# Fitting a nanobody to the strand and helix of an HMA domain

This site on an HMA domain-containing protein poses a mixed chemical problem. An exposed strand offers backbone hydrogen bonds, while the surface between it and a helix mingles nonpolar side chains with glutamates and lysines. A binder must cover the nonpolar parts without paying too much to strip water from the charges.

Target sequence: MKNIILILMVSFLGLSMNAQEVKKNKNAQYTIEVNGNCKQCQKRIQKAALSVSGVKQASWSIETHRLKFILNEEKNTVVNVEKAIAKVGHDTEAVKANINDYDNLHTCCKYER

Starting nanobody: QVQLQESGGGLVQPGGSLRLSCAASGFTFGIAYMYWVRQAPGEGREWVSVITARSGSTYYADSVKGRFTIARDNVKNTLYLLMDSLKSDDTAVYYCAALVPEPGSPEYYYHWGQGTQVTVSS

The predicted pose of the binder on its target:
């Protein structure tokens, strides 16, 4: 009992030290590259970004291949937005889509990668 | 002029340890999300770890959790990746990246270093 309590207390303190209070921006603005080529891509990318808790706005440009989004950093991180977009077949700047997810895109949406 | 320079890569045996460093300049280091991303030969980029701005909450890919530690020194403007229990699957070029605004812009963009090679081989 005593040794188990000590081990748990040390583990909890370690977690608390790693989770130091961080002032997070509730309306952080990001612009990242996201591959795609058409209006169907635009809808899919924006829907995937908006499905992530804390994303308030998402606009992807067909012309520039850039996704501009607003994120509440208290709820999520940029990498989780990128993972959600990659899961629907679209490469992001830091996270590439799996080949199976890319291959599931319609022919008109298959961008060069 | 954002600049990121990785160092500390090399050849190591399985089970070994390495520390990667990334020297940063040209931006306010303490407000940046800082990343490690790796790329094995013939593969896409794989996100490894991120440390958030200021106090630095840390997040890891499942493939490295419990083995790798990301850390930042906001005085020296240096990002670290401490890698323990290395496996052959960890062989890759490791890139440092920063998510920061360009000068004169309120919007945050990725900036990438040149990479440092880590090879885990018996």
């Amino acid at each position: 009992m005593k040794n188990i309590i000590l081990i748990l207390m040390v583990s909890f303190l370690g977690l608390s030290m790693n989770a130091q209070e961080v002032k997070k921006n509730k309306n952080a603005q990001y612009t990242i590259e996201v591959n795609g080529n058409c209006k169907q891509c635009q809808k899919r990318i924006q829907k995937a970004a908006l499905s992530v808790s804390g994303v308030k706005q998402a606009s992807w440009s067909i012309e520039t291949h850039r996704l501009k989004f607003i994120l509440n950093e208290e709820k999520n991180t940029v990498v989780n937005v990128e993972k959600a977009i990659a899961k629907v077949g679209h490469d992001t700047e830091a996270v590439k889509a799996n080949i199976n997810d890319y291959d599931n895109l319609h022919t008109c949406c298959k961008y060069e990668r | 002029q954002v600049q990121l320079q990785e160092s500390g890569g090399g050849l190591v045996q399985p089970g070994g340890s390495l520390r990667l460093s990334c020297a940063a300049s040209g931006f306010t280091f303490g407000i940046a999300y800082m990343y490690w991303v790796r790329q094995a030969p013939g593969e896409g980029r794989e996100w490894v770890s991120v440390i958030t701005a200021r106090s630095g909450s840390t997040y890891y890919a499942d493939s490295v959790k419990g083995r790798f530690t990301i850390a930042r020194d906001n005085v020296k403007n240096t990002l670290y990746l401490l890698m323990d229990s290395l496996k052959s699957d960890d062989t890759a070029v490791y890139y440092c990246a920063a998510l920061v605004p360009e000068p004169g812009s309120p919007e945050y963009y990725y900036h990438w270093g040149q990479g440092t090679q880590v090879t885990v081989s018996s």

Structures and changes in binding alike are computed predictions, with nothing measured at the bench. Numbering is sequential along each chain and follows no antibody scheme. Each trial modifies the baseline, meaning the best design so far.

At the start, the binder's third recognition loop, CDR3, pairs with the target strand at Q29 and T31, and its framework residue W47 rests on target V79, K83 and V95.

## Contacts across the three loops

Trial 1. Can you tell whether L99→F compromises predicted binding?

Result: Yes, predicted binding is compromised, and the starting design remains the baseline. In CDR3, L99 sits against target Y30 and V78. With phenylalanine, no reliable bound arrangement emerges. Both side chains are nonpolar, so the larger, rigid ring probably fits this space poorly.

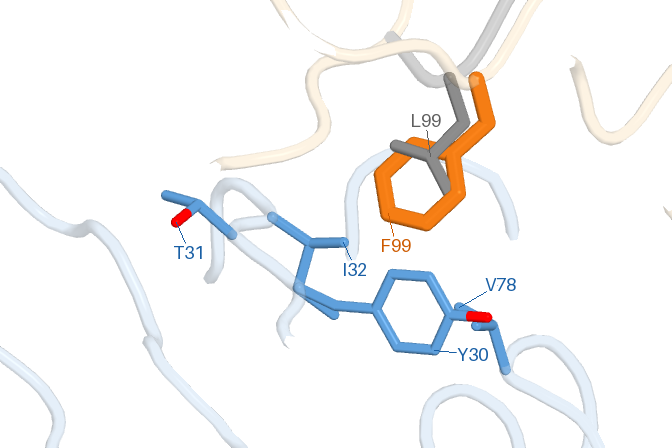
L99→F beside target Y30, T31, I32 and V78, with the old side chain gray, the new one orange and target residues blue. Each close-up shows one of several predicted models, with close polar atoms joined by dashes; the text counts only contacts that most of the models share.

Trial 2. Would R54→M strengthen the binder's modelled grip?

Result: Yes, it strengthens predicted binding and enters the baseline. In CDR2, R54 only grazes target K23, whereas methionine lies against target Q20 and V22. The binder shifts, bringing its framework R45 against target K96. A neutral side chain may suit this lysine-rich stretch better than another positive charge.

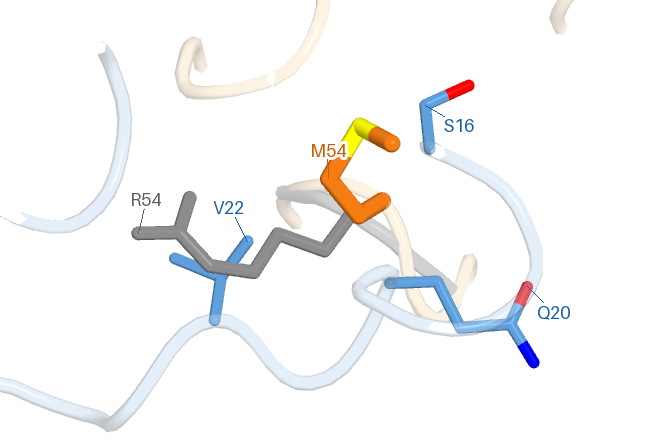
R54→M near target S16, Q20 and V22, with the old binder laid onto the new pose.

Trial 3. Is the binder predicted to bind better with Y33→F?

Result: No, predicted binding is far worse, so Y33 stays. This CDR1 tyrosine only brushes target E73, yet removing its hydroxyl leaves the binder's placement uncertain. A polar role is possible, but so light a contact does not explain so large a loss.

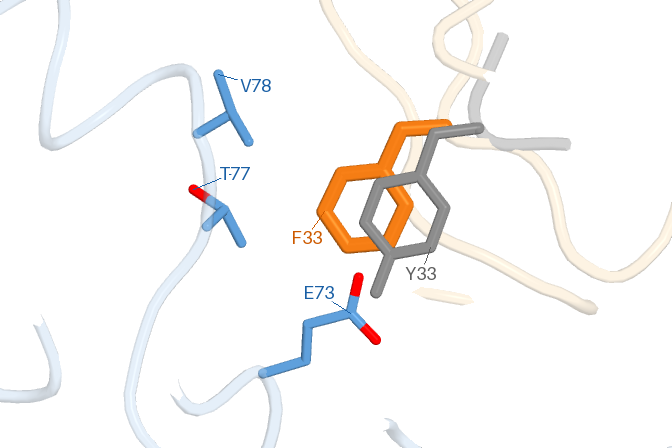
Y33→F beside target E73, T77 and V78.

## The aromatic stretch of CDR3

Trial 4. Does Y108→F compromise computed binding?

Result: Yes, computed binding weakens, and the baseline keeps Y108. Either residue makes backbone hydrogen bonds with target Q29 and T31 and leans on target Y30. However, the binder shifts, and its R45 leaves target K96, ending both a packing contact and a close approach of like charges. These mixed effects offer no clear explanation.

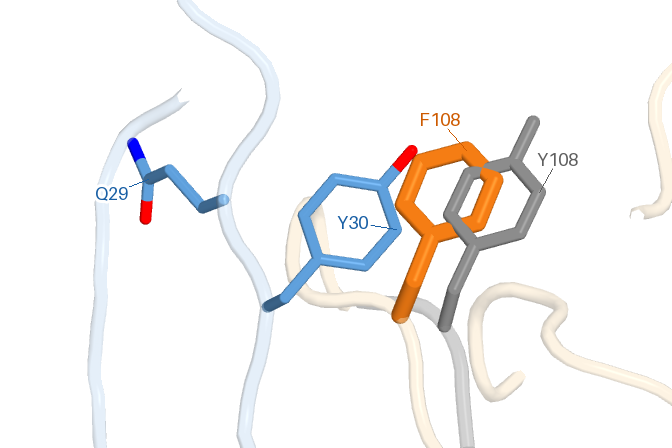
Y108→F beside target Q29 and Y30.

Trial 5. Would Y110→E tighten the predicted hold on the target?

Result: No, the predicted hold is much weaker, and the change is dropped. Binder Y110 nestles against target I32, E82, E93 and A94 and hydrogen-bonds to E82. The glutamate variant has no dependable pose. It removes the ring and introduces a negative charge near two target acids, and both effects plausibly hurt.

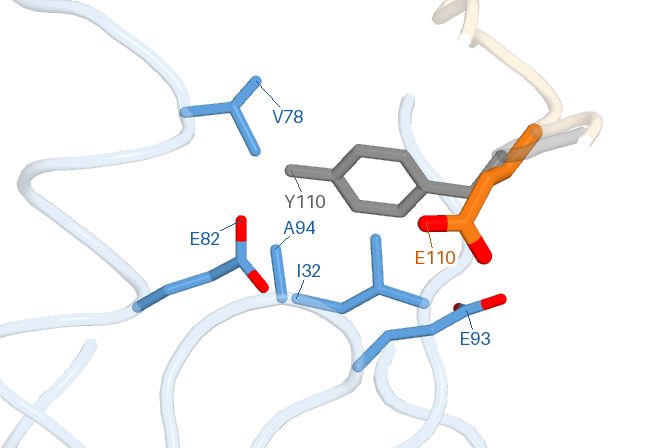
Y110→E laid onto the earlier pose, among target I32, E82, E93 and A94.

Trial 6. Is modelled binding better with Y108→L/Y110→E?

Result: No, modelled binding is far worse, and neither change is kept. The binder gives up the rings that meet target Y30 and the patch around I32, and it cannot be placed confidently. Since Y110→E alone is already very damaging, this pair says little about leucine at 108.

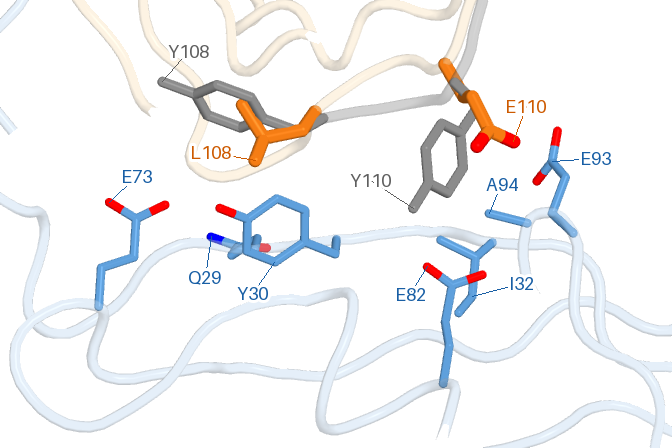
Y108→L/Y110→E laid onto the earlier pose, near target Q29, Y30, I32, E82 and E93.

Trial 7. Can you tell whether Y109→W/Y110→Q compromises predicted binding?

Result: Yes, predicted binding suffers severely, so the baseline stands. Binder Y109 ordinarily touches target T31, next to the patch that Y110 covers, but this variant yields no trustworthy complex. Glutamine is neutral, which hints that avoiding charge at 110 is insufficient, although the bulkier tryptophan could also be responsible.

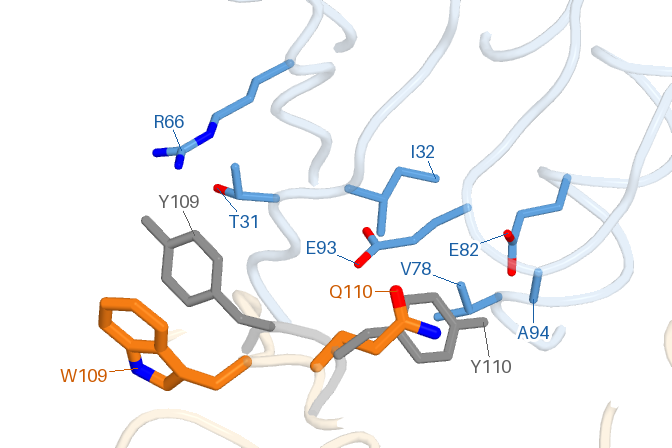
Y109→W/Y110→Q laid onto the earlier pose, near target T31, I32, R66, E82 and E93.

Trial 8. Would Y110→H strengthen the computed grip?

Result: No, the computed grip weakens greatly, and histidine is discarded. It offers a flat ring and can form hydrogen bonds, yet no convincing pose results. The target patch around I32 and A94 appears to need a larger, less polar ring.

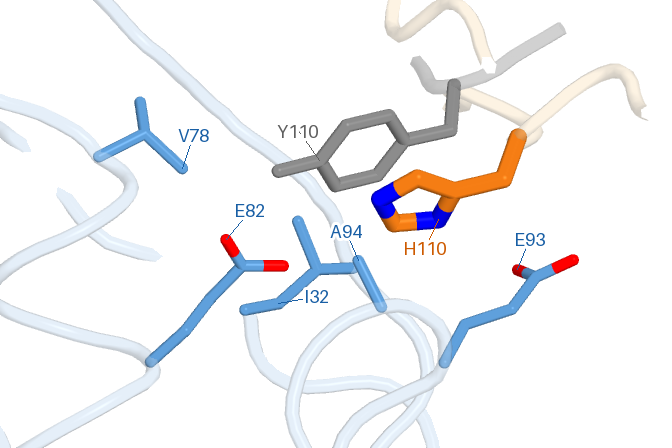
Y110→H among target I32, V78, E82, E93 and A94.

## The strand edge and the CDR2 rim

Trial 9. Is the binder expected to bind better with E107→S?

Result: Yes, predicted binding is far better, and S107 joins M54 in the baseline. In CDR3, E107 forms a hydrogen bond to target T31 and a salt bridge with target K68. Serine gives up the bridge, keeps the bond to T31 and settles against target Q29. Binder R45 also leaves target K96. One reading is that partly dehydrating a carboxylate here costs more than the salt bridge repays.

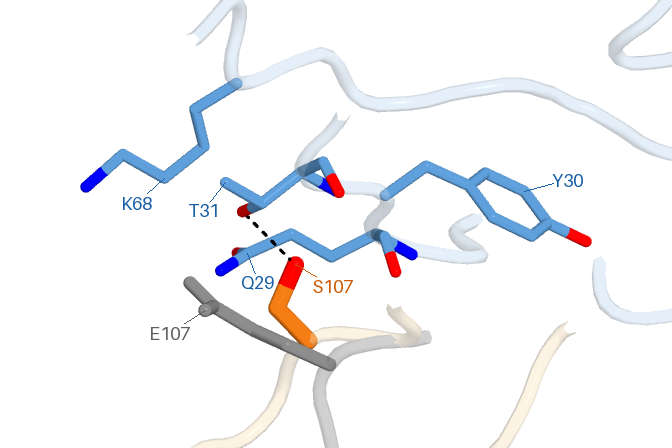
E107→S beside target Q29, Y30, T31 and K68.

Trial 10. Does S107→G compromise modelled binding?

Result: Yes, modelled binding declines, so serine remains. Glycine loses the hydrogen bond to target T31 and scarcely reaches target Q29. Serine therefore seems to contribute through its own contacts as well as its small size. Glycine may also make the loop more flexible.

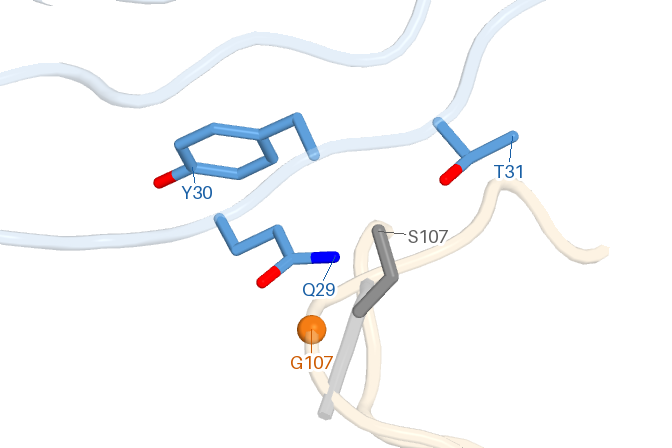
S107→G beside target Q29, Y30 and T31.

Trial 11. Would M54→H strengthen the predicted grip?

Result: No, predicted binding stays roughly where it was, and M54 is retained. In this baseline methionine contacts target Q20, while histidine contacts target V22. A backbone hydrogen bond between binder R45 and target K96 disappears. Histidine is usually neutral, so the tie fits the idea that charge matters more than exact shape at 54.

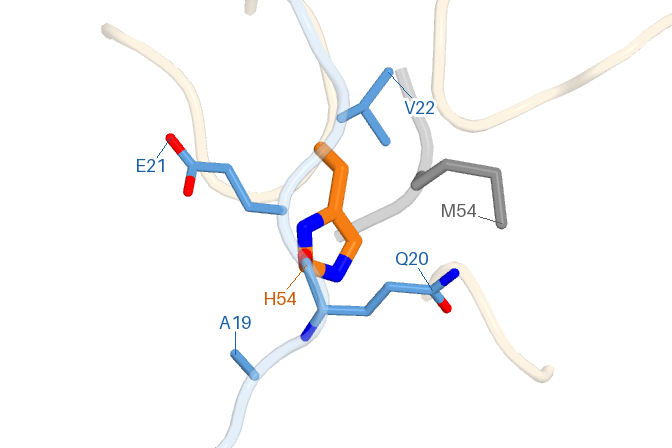
M54→H near target A19, Q20, E21 and V22.

Trial 12. Is computed binding better with S107→D?

Result: No, computed binding is far worse, and the baseline is unchanged. Aspartate preserves the contact with target Q29 and the hydrogen bond to T31, and it adds a salt bridge to target K68. The contacts alone would suggest a gain. Yet both acids at 107 form that bridge and fall well behind serine, supporting the inference that negative charge is costly here.

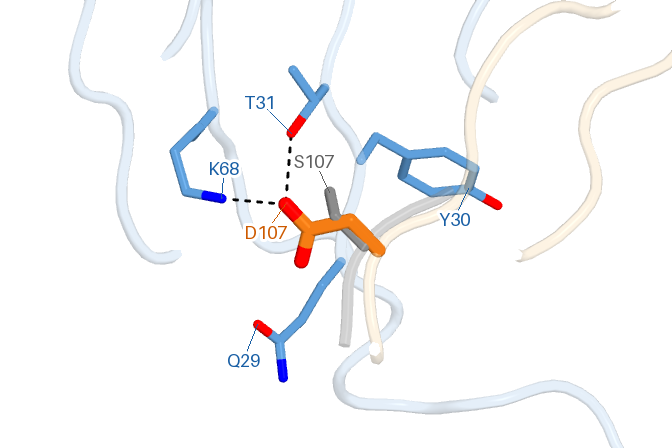
S107→D beside target Q29, Y30, T31 and K68.

## Between strand and helix

Trial 13. Can you tell whether Y110→G compromises predicted binding?

Result: Yes, predicted binding falls sharply, and glycine is set aside. It has no side chain to cover target I32, E82, E93 and A94, and the binder's position becomes uncertain. Because glycine adds neither charge nor bulk, lost packing is a likely cause, perhaps alongside a looser loop.

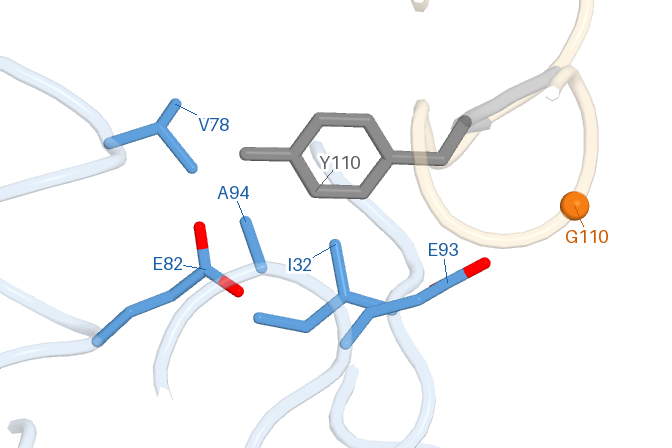
Y110→G laid onto the earlier pose, among target I32, E82, E93 and A94.

Trial 14. Would G30→S/L99→E strengthen the modelled hold?

Result: No, the modelled hold is much weaker, and neither change carries forward. Binder G30, in CDR1, has no consistent target contact, while L99 meets target Y30 and V78. The variant gives no reliable pose. A charge against that nonpolar surface is the likelier culprit, but the pair does not isolate it.

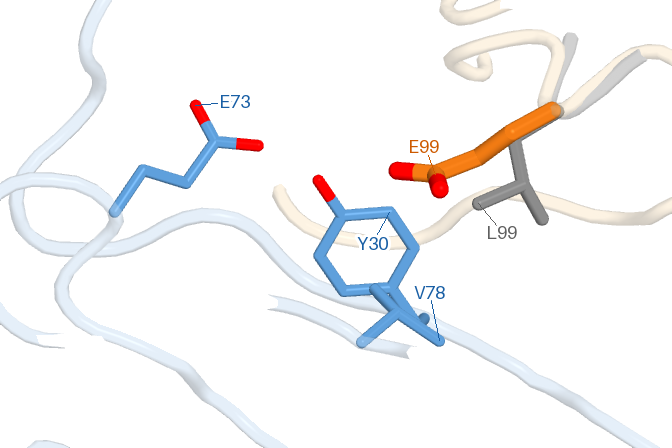
L99→E laid onto the earlier pose, near target Y30, E73 and V78.

Trial 15. Is the binder predicted to bind better with Y109→F?

Result: No, predicted binding is about the same, so Y109 stays. Both rings rest on target T31, suggesting that the hydroxyl is dispensable. As the binder shifts, its V50 meets target V79, and its R45 loses hydrogen bonds to the backbone of target E93 and K96. These effects may cancel.

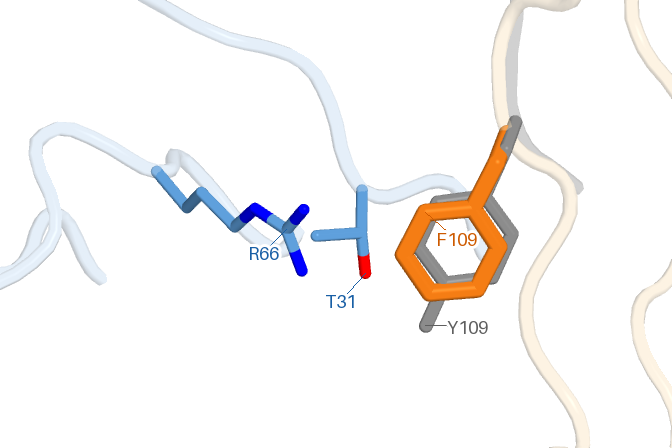
Y109→F beside target T31 and R66.

Trial 16. Does F29→A/Y110→F compromise computed binding?

Result: It doesn't; computed binding strengthens, and both changes enter the baseline. In CDR1, binder F29 has no lasting target contact, and alanine just grazes target Q20. Binder F110 still covers target I32, E82, E93 and A94, without the hydrogen bond to E82.

The pose shifts, and binder Y33 now lies against target Y30 and T77 and hydrogen-bonds to the backbone of V78. Binder R45 loses its backbone bond to target K96, and binder W112 leaves target A94. The ring at 110 appears to matter more than its hydroxyl, although neither change can be credited alone.

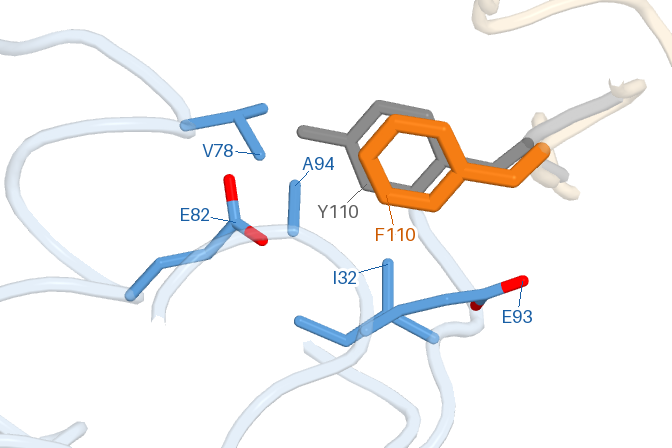
Y110→F among target I32, V78, E82, E93 and A94.

## CDR3 along the strand

Trial 17. Would P106→S strengthen the predicted grip?

Result: No, predicted binding is roughly level, and the baseline keeps P106. Proline presses against target Q29, whereas serine hydrogen-bonds to it. Binder S107 switches its own bond from the side chain of Q29 to the backbone, and binder W112 regains target A94. The rearrangement looks like an even trade.

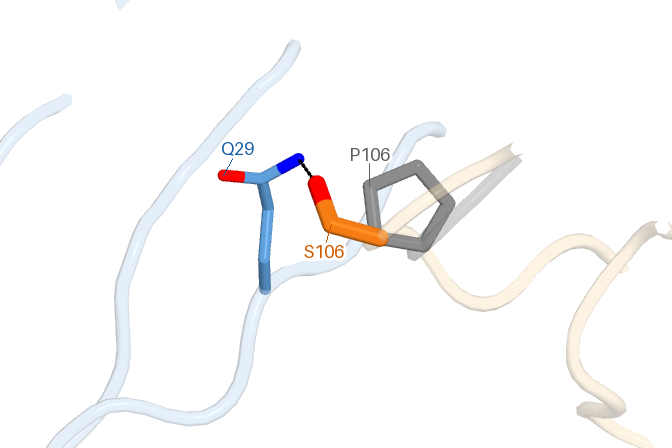
P106→S beside target Q29.

Trial 18. Is modelled binding better with S107→E/F110→Y?

Result: No, modelled binding is far worse, and both changes are dropped. E107 restores the salt bridge with target K68 and keeps the hydrogen bond to T31, but lacks serine's bond to Q29. Y110 regains its hydrogen bond to target E82, while binder Y35 loses its own bond to that residue. The earlier results with acids point toward position 107, though this trial cannot divide the loss between the changes.

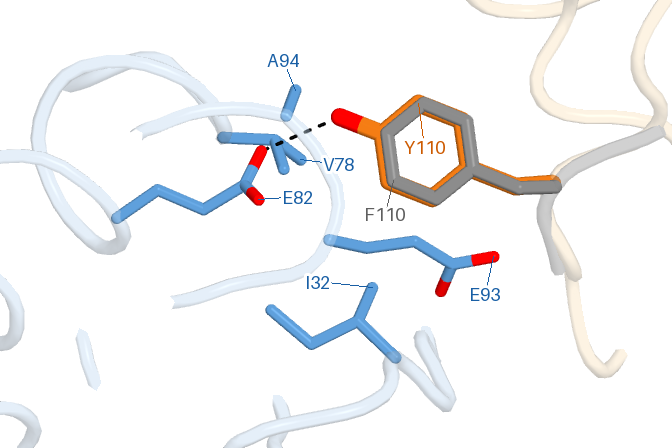
F110→Y among target I32, V78, E82, E93 and A94.

## The whole interface

The best design carries F29→A/R54→M/E107→S/Y110→F. Its interface is modelled with confidence, and it is predicted to bind far better than the start.

Final sequence: QVQLQESGGGLVQPGGSLRLSCAASGFTAGIAYMYWVRQAPGEGREWVSVITAMSGSTYYADSVKGRFTIARDNVKNTLYLLMDSLKSDDTAVYYCAALVPEPGSPSYYFHWGQGTQVTVSS

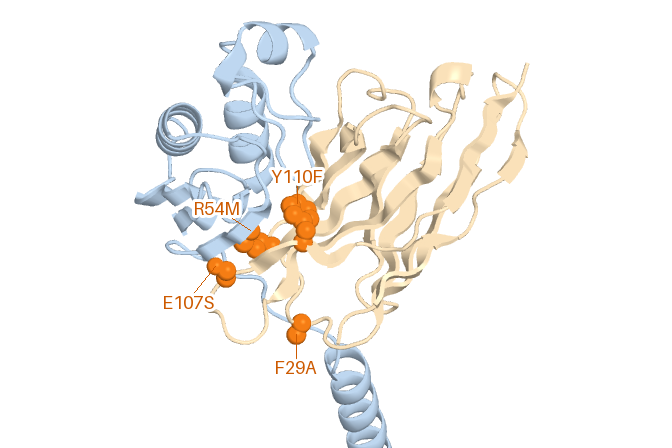
The final complex, with the target pale blue, the binder pale orange and side chains that differ from the start as orange spheres.

The predictions favor a CDR3 that pairs with target Q29 and T31 through the backbone of Y108, where tyrosine outperforms phenylalanine. Position 107 does best with serine, a small, neutral hydrogen-bonding residue. Position 110 wants a six-membered aromatic ring over target I32, E82, E93 and A94, and position 99 favors leucine against target Y30 and V78.

Around this core, the predictions favor tyrosine at binder 33, which in the final model hydrogen-bonds to target E73 and the backbone of V78, and a neutral residue at 54. Binder Y35, W47, V50 and Y59 surround target V79, and W112 meets target E93, though no trial varies them. Positions 106 and 109 tolerate serine and phenylalanine, respectively.

The predictions argue against acids at 107, small or strongly polar replacements at 110, extra bulk or probably charge at 99, and removing the hydroxyl at 33 or 108. At this site, an added salt bridge or hydrogen bond is not enough reason to expect stronger binding.